# Shaping a nanobody to a winged helix-turn-helix domain

How does a binder cover an oily patch that is ringed by polar chemistry? Burying hydrocarbon is generally favorable, but charged side chains and backbone groups that lose their water need new partners. The site considered here, on a winged helix-turn-helix domain-containing protein from Faecalicoccus, poses this problem: leucines and tyrosines lie among acids, threonines, a glutamine and an arginine.

Target sequence: MTQATKLLEYLKEHGAITEKQALSYLKIKRLSARIHDLRELGYEIETVYKTGENEYGKHRYVDKYRLKGEYK

Starting nanobody (VHH): QVQLVESGGGLVQAGGSLRLSCAASGFSFSLAALYWYRQAPGKEREWVAAINLGIGTTRYADSVKGRFTISRDNAKNTVYLQMNSLKPEDTAVYYCNVLRAASDDGLARYWGQGTQVTVSA

Predicted starting complex, target first:
Amino acid sequence: MTQATKLLEYLKEHGAITEKQALSYLKIKRLSARIHDLRELGYEIETVYKTGENEYGKHRYVDKYRLKGEYK
Amino acid sequence: QVQLVESGGGLVQAGGSLRLSCAASGFSFSLAALYWYRQAPGKEREWVAAINLGIGTTRYADSVKGRFTISRDNAKNTVYLQMNSLKPEDTAVYYCNVLRAASDDGLARYWGQGTQVTVSA
Repeated sequence: MTQATKLLEYLKEHGAITEKQALSYLKIKRLSARIHDLRELGYEIETVYKTGENEYGKHRYVDKYRLKGEYK
Repeated sequence: QVQLVESGGGLVQAGGSLRLSCAASGFSFSLAALYWYRQAPGKEREWVAAINLGIGTTRYADSVKGRFTISRDNAKNTVYLQMNSLKPEDTAVYYCNVLRAASDDGLARYWGQGTQVTVSA
């Protein structure tokens, strides 16, 4: 089973995924690359951002990816 | 083995219609998309339309919206491009192109041989 297959099945079942979930549950190291692959196939996947602060100031980073629409 | 066989091209008068077919086999549709591209003499290849083969959603280039419709027949593993209200500017070789999950961490792309569409004034 490819990483794209595992990722799509997870998104269909749970609606969204974080990098920690992808690594821990699916063993996907490059979640953003696999999300790009699904987007190229025509799946509507939203990037949900959150704001954090580090030594260089405030910045925006990826919280999770959410599958949009009614895929079952 | 992925196989793509295009058909349905030909000569048609402006205002007429043609239906192109792409018979697609040797892969799972669940993680695949099919694209139509076209290339006119002396021009770069351009995207025309796409369908997600898993869920059936479609997208179109602005130049063909409202005139072209992409569809599929699941029983025959065939994707169609219905081309209505054809214009001389639509004259090109039309290619089907499949993008699929073929390896653990990437996509693979396959091209058909192309079918000629000629629209006379």

All structures and effects on binding discussed here are inferred by computation, not observed in experiments. Numbering runs sequentially along each chain rather than following an antibody scheme.

In the starting model, the target's helical L41 is surrounded by residues from the nanobody's three binding loops: L31 and A33 of CDR1, N52 of CDR2, and L99 and L107 of CDR3. To one side, binder I55 rests against target Y43 and Y71. Elsewhere, binder D104 hydrogen-bonds to target Q3.

Every edit is made in the binder. Each mutant is built from and compared with the reference, meaning the best design so far, and its edits carry forward only if it becomes the new reference.

## 1. A33M, D104S and D105Y

Combining A33M in CDR1 with D104S and D105Y in CDR3 is predicted to diminish binding. S104 keeps only the backbone-to-backbone bond with target Q3, giving up the aspartate's other contacts. Y105 lies against target Q3 and R34 but loses the backbone hydrogen bond to R34. M33 still meets target L41, while binder Y35 and N52 lose contacts. No single edit can be blamed.

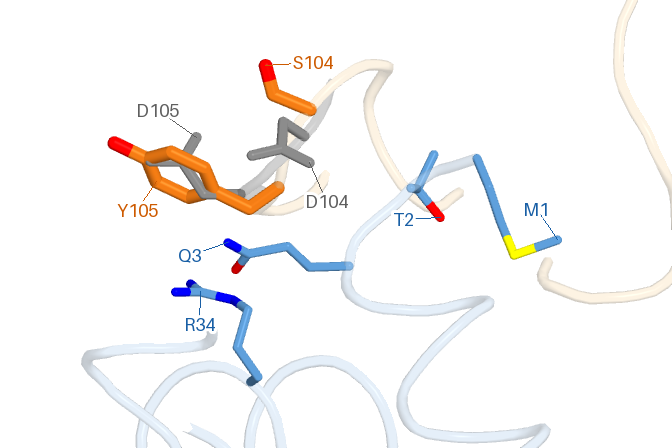
D105Y and D104S, with old side chains in gray, new ones in orange, and target residues including Q3 and R34 in blue. These views use one predicted model apiece and draw its polar contacts as dashes; some don't hold up in repeat predictions, and the text doesn't count them.

## 2. I55M

The CDR2 mutant I55M is expected to be a weaker binder. Isoleucine touches both Y43 and Y71 of the target, whereas methionine keeps only Y43. Both side chains are hydrophobic, so the difference probably lies in shape: isoleucine is branched and compact, methionine long and flexible.

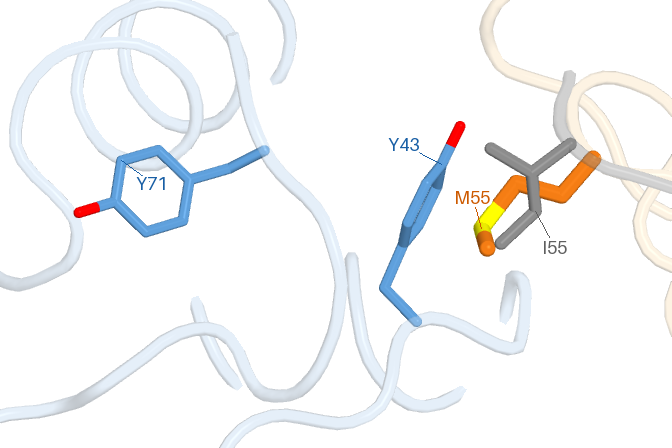
I55M beside target Y43 and Y71.

## 3. D104T and L107N

Together, the CDR3 edits D104T and L107N are predicted to diminish binding. T104 has no lasting contact with the target, where aspartate held Q3. L107 lay across target D37, E40 and L41, and asparagine keeps part of that packing while hydrogen-bonding to E40 and the D37 backbone. New hydrogen bonds need not be a net gain, since they replace bonds to water.

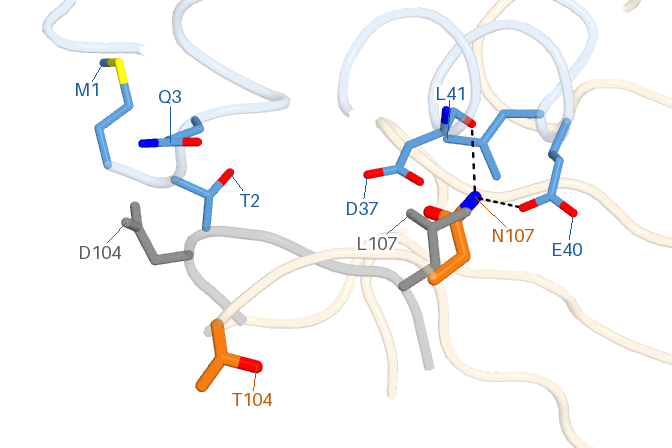
L107N and D104T with target Q3, D37, E40 and L41.

## 4. R100W

R100W, in CDR3, is predicted to leave binding essentially unchanged, and it is not kept. Arginine and tryptophan alike only graze target L41, which may be why so different a side chain is tolerated. Binder L31 loses its contact with target L41 and binder D105 its backbone bond to target R34, without evident cost.

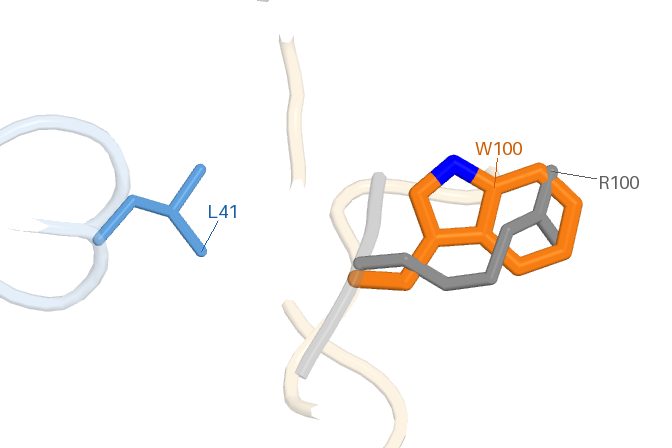
R100W near target L41.

## 5. S30F, I55G and L107S

With S30F, I55G and L107S, one edit in each loop, the mutant is expected to be a much weaker binder. It cannot be placed reliably on the target, so its contacts are unknown. Glycine and serine remove hydrocarbon that covered the target's tyrosines and its D37–L41 stretch, a plausible cause, though the bulky F30 may also contribute.

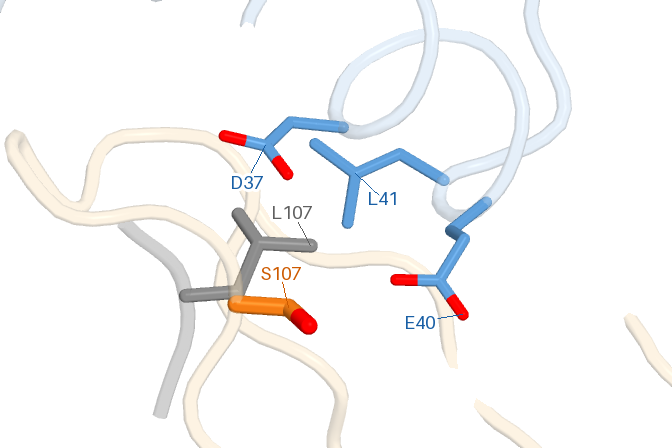
L107S, overlaid on the reference pose, with target D37, E40 and L41.

## 6. A32Q

The lone CDR1 edit A32Q is predicted to diminish binding sharply. A32 hardly reaches target L41, and the mutant has no dependable binding geometry, so the contacts do not explain the result. One possibility is that the loop needs a small residue here to position its neighbors, L31 and A33.

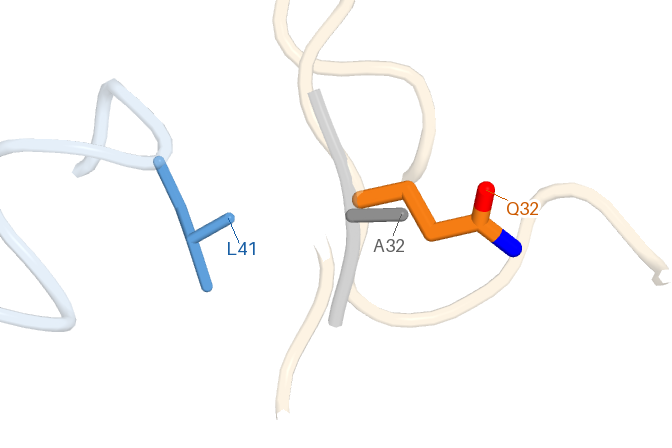
A32Q near target L41.

## 7. L31F, N52D and L99W

A far weaker binder is expected from L31F, N52D and L99W, which span all three loops. Each original residue touches target L41, and the mutant's placement is uncertain. The aromatic rings may crowd that leucine, while aspartate puts a negative charge where N52 bonded to its backbone. These possibilities cannot be separated here.

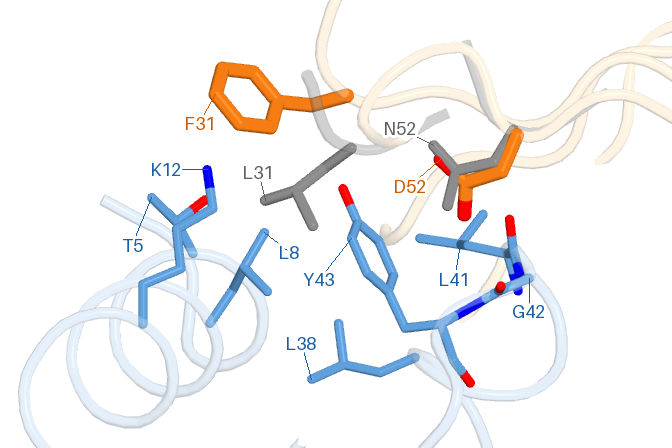
L31F and N52D, superimposed on the reference pose, with target residues including L8, L41 and Y43.

## 8. L99Y

On its own, L99Y in CDR3 is predicted to diminish binding. Leucine sits against target E40 and L41, but tyrosine only brushes them. A larger side chain thus makes less contact, perhaps because a flat, rigid ring cannot settle where a branched chain does.

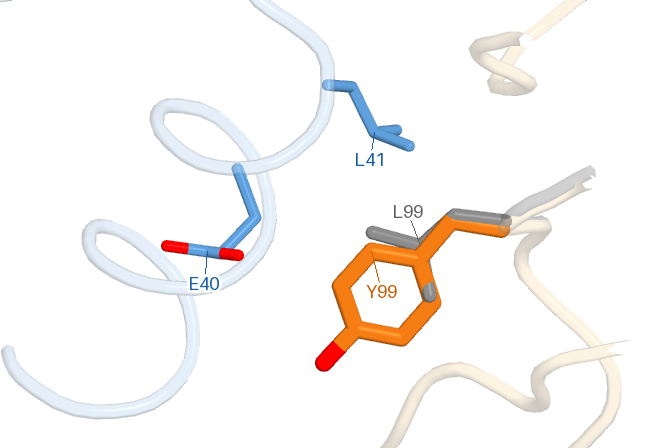
L99Y beside target E40 and L41.

## 9. Y35L, L99M and L107F

Y35L in CDR1, joined by L99M and L107F in CDR3, is predicted to diminish binding greatly. No trustworthy arrangement of the complex emerges. Leucine lacks the hydroxyl with which Y35 can bond to the backbone of target E40, and the other edits reshape the surface facing target E40 and L41. Staying hydrophobic is apparently not enough.

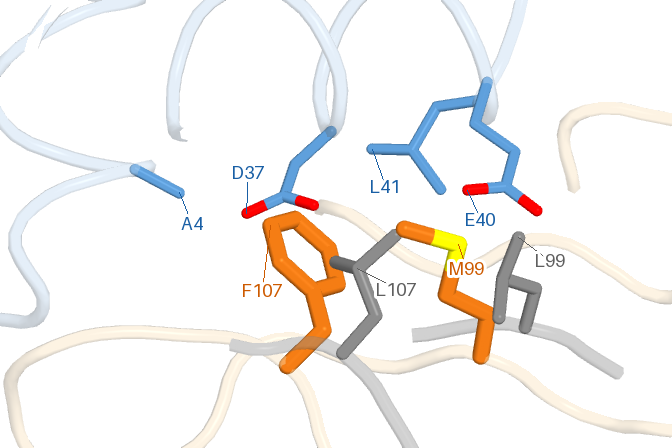
L107F and L99M with target A4, D37, E40 and L41.

## 10. L31V and A33T

The CDR1 pair L31V and A33T is expected to make a weaker binder. L31 reaches target A4, T5, L8 and L41, whereas the shorter valine reaches only T5. T33 adds a hydrogen bond to the backbone of target L41, while binder N52 stops packing against that residue. Lost reach at position 31 is a likely explanation, although it is not tested alone.

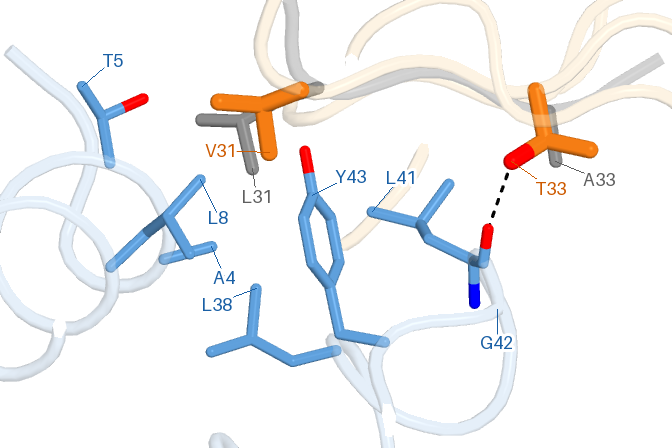
L31V and A33T among target residues including A4, T5, L8 and L41.

## 11. A33I and N52Y

A33I in CDR1 and N52Y in CDR2 are together predicted to boost binding, and this mutant becomes the reference. I33 offers target L41 a larger hydrocarbon surface. Y52 gives up the hydrogen bond to that residue's backbone and lies over target L41 and G42, and binder I55 now meets G42 too. Glycine, having no side chain, leaves room for a ring to approach.

Binder Y35 and D105 also lose hydrogen bonds, and L99 draws back from target L41. Better packing plausibly outweighs these losses, but the credit belongs to the pair.

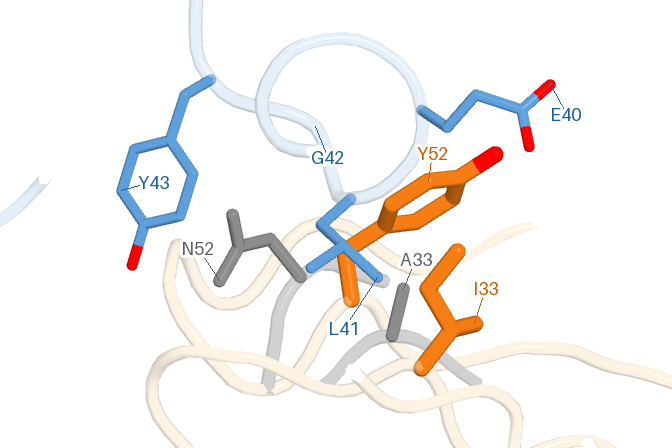
N52Y and A33I with target E40, L41, G42 and Y43.

## 12. I55M

Made alongside I33 and Y52, I55M is again predicted to diminish binding. This time methionine keeps isoleucine's contacts with target G42 and Y43 and adds Y71, so lost contact cannot be the general explanation. The cost of ordering a flexible side chain would fit both methionine mutants.

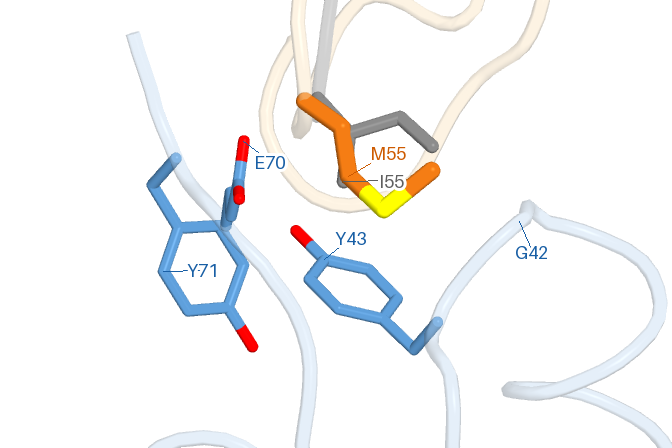
I55M with target G42, Y43, E70 and Y71.

## 13. L99G

The CDR3 mutant L99G is expected to be a much weaker binder. In the current reference L99 only skims target E40 and L41, yet without its side chain the complex cannot be modelled with confidence. Direct contact does not account for so large an effect. Leucine may brace the base of CDR3, where glycine would leave a gap and loosen the backbone.

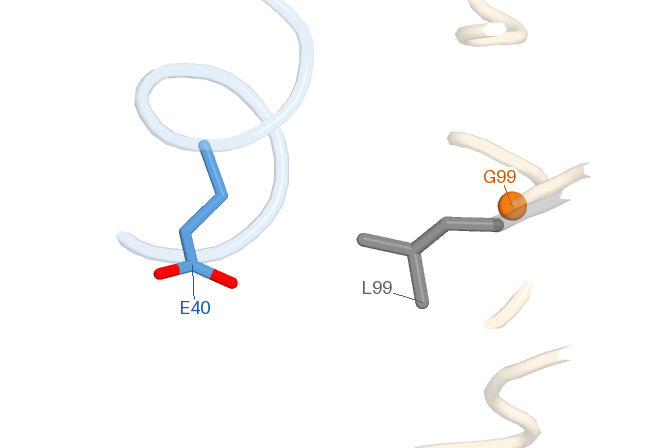
L99G, laid over the reference pose, near target E40.

## 14. S30M

Little change in binding is predicted for S30M in CDR1, so serine stays. This position hydrogen-bonds to target Y43 through its backbone, which methionine does too. Farther away, binder D105 gains a salt bridge to target R34 while binder D104 loses contacts with target Q3, shifts that may offset each other.

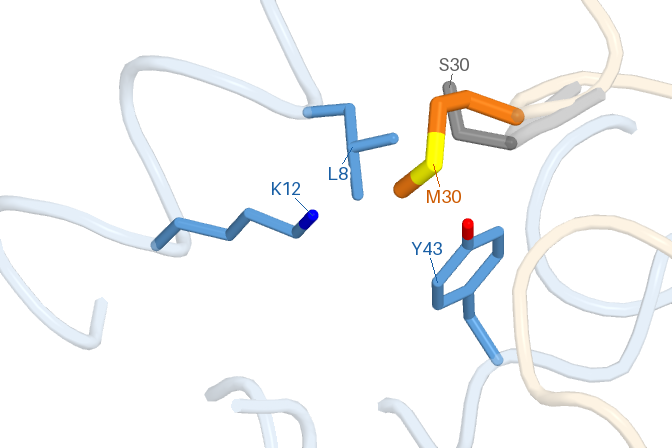
S30M with target L8, K12 and Y43.

## 15. L99Y and L107V

Pairing L99Y with L107V in CDR3 is predicted to diminish binding severely. Y99 now rests against target L41, but V107 makes no persistent contact where leucine spanned target D37, E40 and L41. Valine is probably too short to reach the helix. Since L99Y was unfavorable alone in the earlier reference, both edits may contribute.

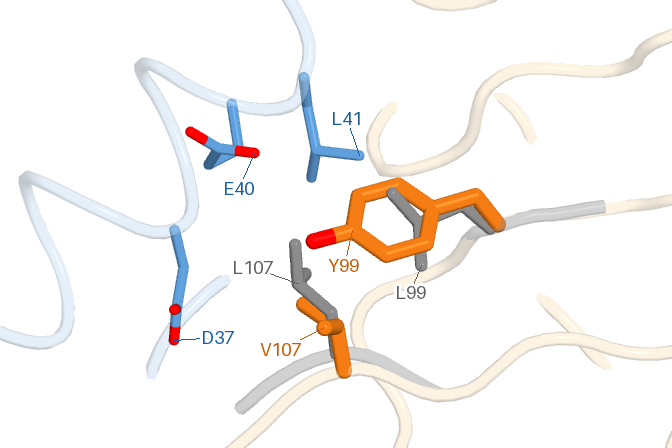
L107V and L99Y beside target D37, E40 and L41.

## 16. D104I and G106A

The mutant carrying D104I and G106A in CDR3 is expected to be a far weaker binder. D104 lies against target Q3, bonds to that residue's backbone, and uses its own backbone to engage target R34. Isoleucine, whose side chain cannot hydrogen-bond, retains none of this. A106 stays as marginal to target R34 and D37 as glycine was, though it could restrict the loop's shape.

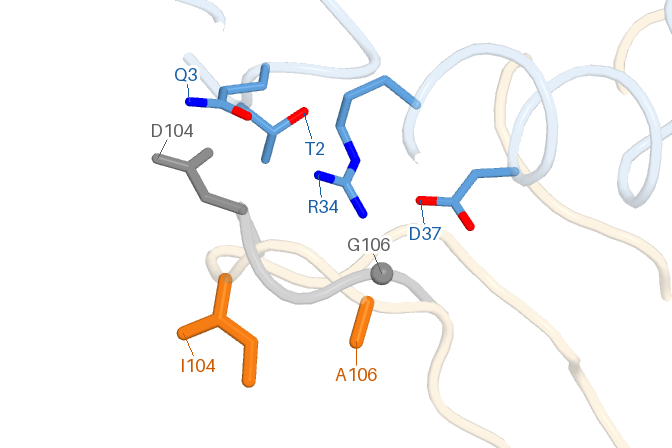
D104I and G106A with target T2, Q3, R34 and D37.

## 17. A101D

A101D in CDR3 is predicted to boost binding and is carried into a new reference. Alanine scarcely touched target A4 and L41, while aspartate hydrogen-bonds to target T2 and T5 and nestles against T2. A carboxylate suits this spot at the start of a helix, where threonine hydroxyls and backbone amides can donate hydrogen bonds. Binder Y52 and I55 also gain contact with target Y71, so part of the benefit may be indirect.

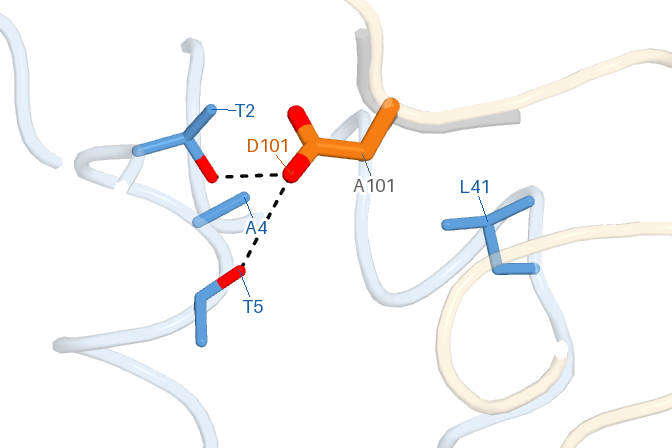
A101D with target T2, A4, T5 and L41.

## 18. F29S, S103N and D105E

A stronger binder is expected from F29S in CDR1 with S103N and D105E in CDR3, and all three join the reference. Their own contacts do not explain why. Before and after, position 29 has no stable target contact, 103 is at the fringe of target T2, and 105 at the fringe of target R34. Binder L31 does exchange target L8 for A4 and L38, suggesting a subtle resettling of CDR1.

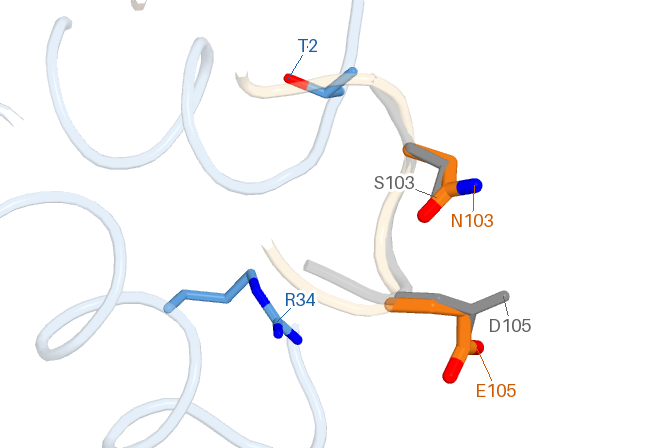
D105E and S103N near target T2 and R34.

## 19. Y52K and D104N

Y52K in CDR2 with D104N in CDR3 is predicted to diminish binding drastically, and the reference stands. The mutant's position on the target is unresolved. Lysine puts a flexible, charged chain where a ring covered target L41, G42 and Y71, and asparagine removes the negative charge beside target Q3. Either change, or both, could be responsible.

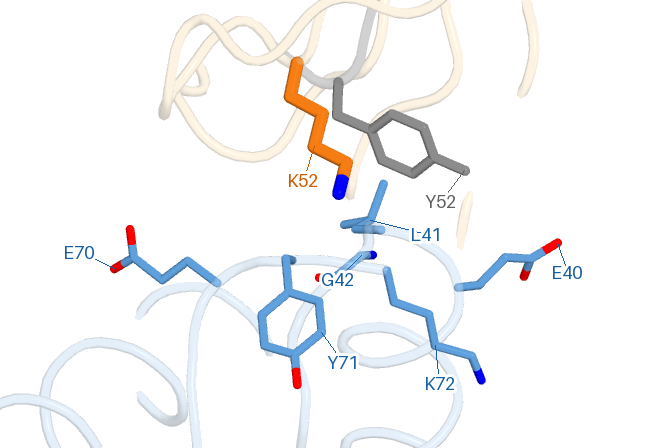
Y52K with target residues including L41, G42 and Y71.

## What this target wants from a binder

The best design is mutant 18, which carries F29S, A33I, N52Y, A101D, S103N and D105E. It is expected to be a much stronger binder than the starting nanobody, and its interface is modelled with confidence.

Final sequence: QVQLVESGGGLVQAGGSLRLSCAASGFSSSLAILYWYRQAPGKEREWVAAIYLGIGTTRYADSVKGRFTISRDNAKNTVYLQMNSLKPEDTAVYYCNVLRDANDEGLARYWGQGTQVTVSA

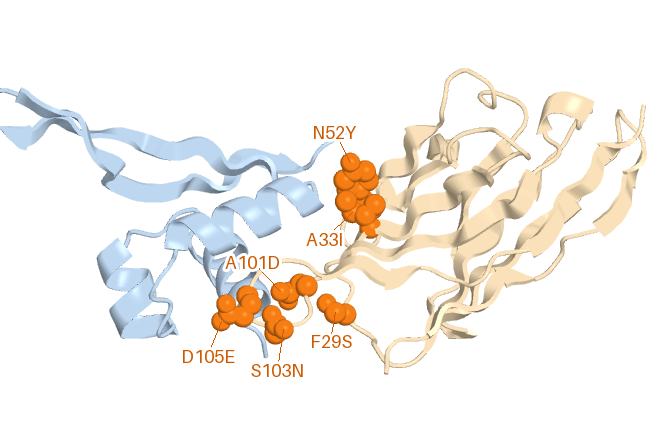
The final complex, with the target in pale blue, the binder in pale orange, and side chains that differ from the start as orange spheres.

The predictions favor a closely fitted hydrophobic collar around target L41: leucines at binder positions 31 and 107, and isoleucine at 33 paired with tyrosine at 52. Beside it, a branched I55 covers target G42, Y43, E70 and Y71. Binder T57 and R59 add packing and hydrogen bonds at target Y71 and K72, although no edit tests them.

At the polar edge, the predictions favor aspartates at binder positions 101 and 104, facing target T2 and Q3. The evidence for D101 comes from a single edit, whereas D104, L31 and L107 are only ever replaced in combinations, all of them unfavorable.

The predictions argue against methionine at 55, charged residues at 52, and shorter or bulkier replacements for the collar's leucines. They also favor keeping binder A32 small and L99 a leucine, even though both make little direct contact. Larger hydrophobic residues at binder positions 30 and 100 bring no predicted gain.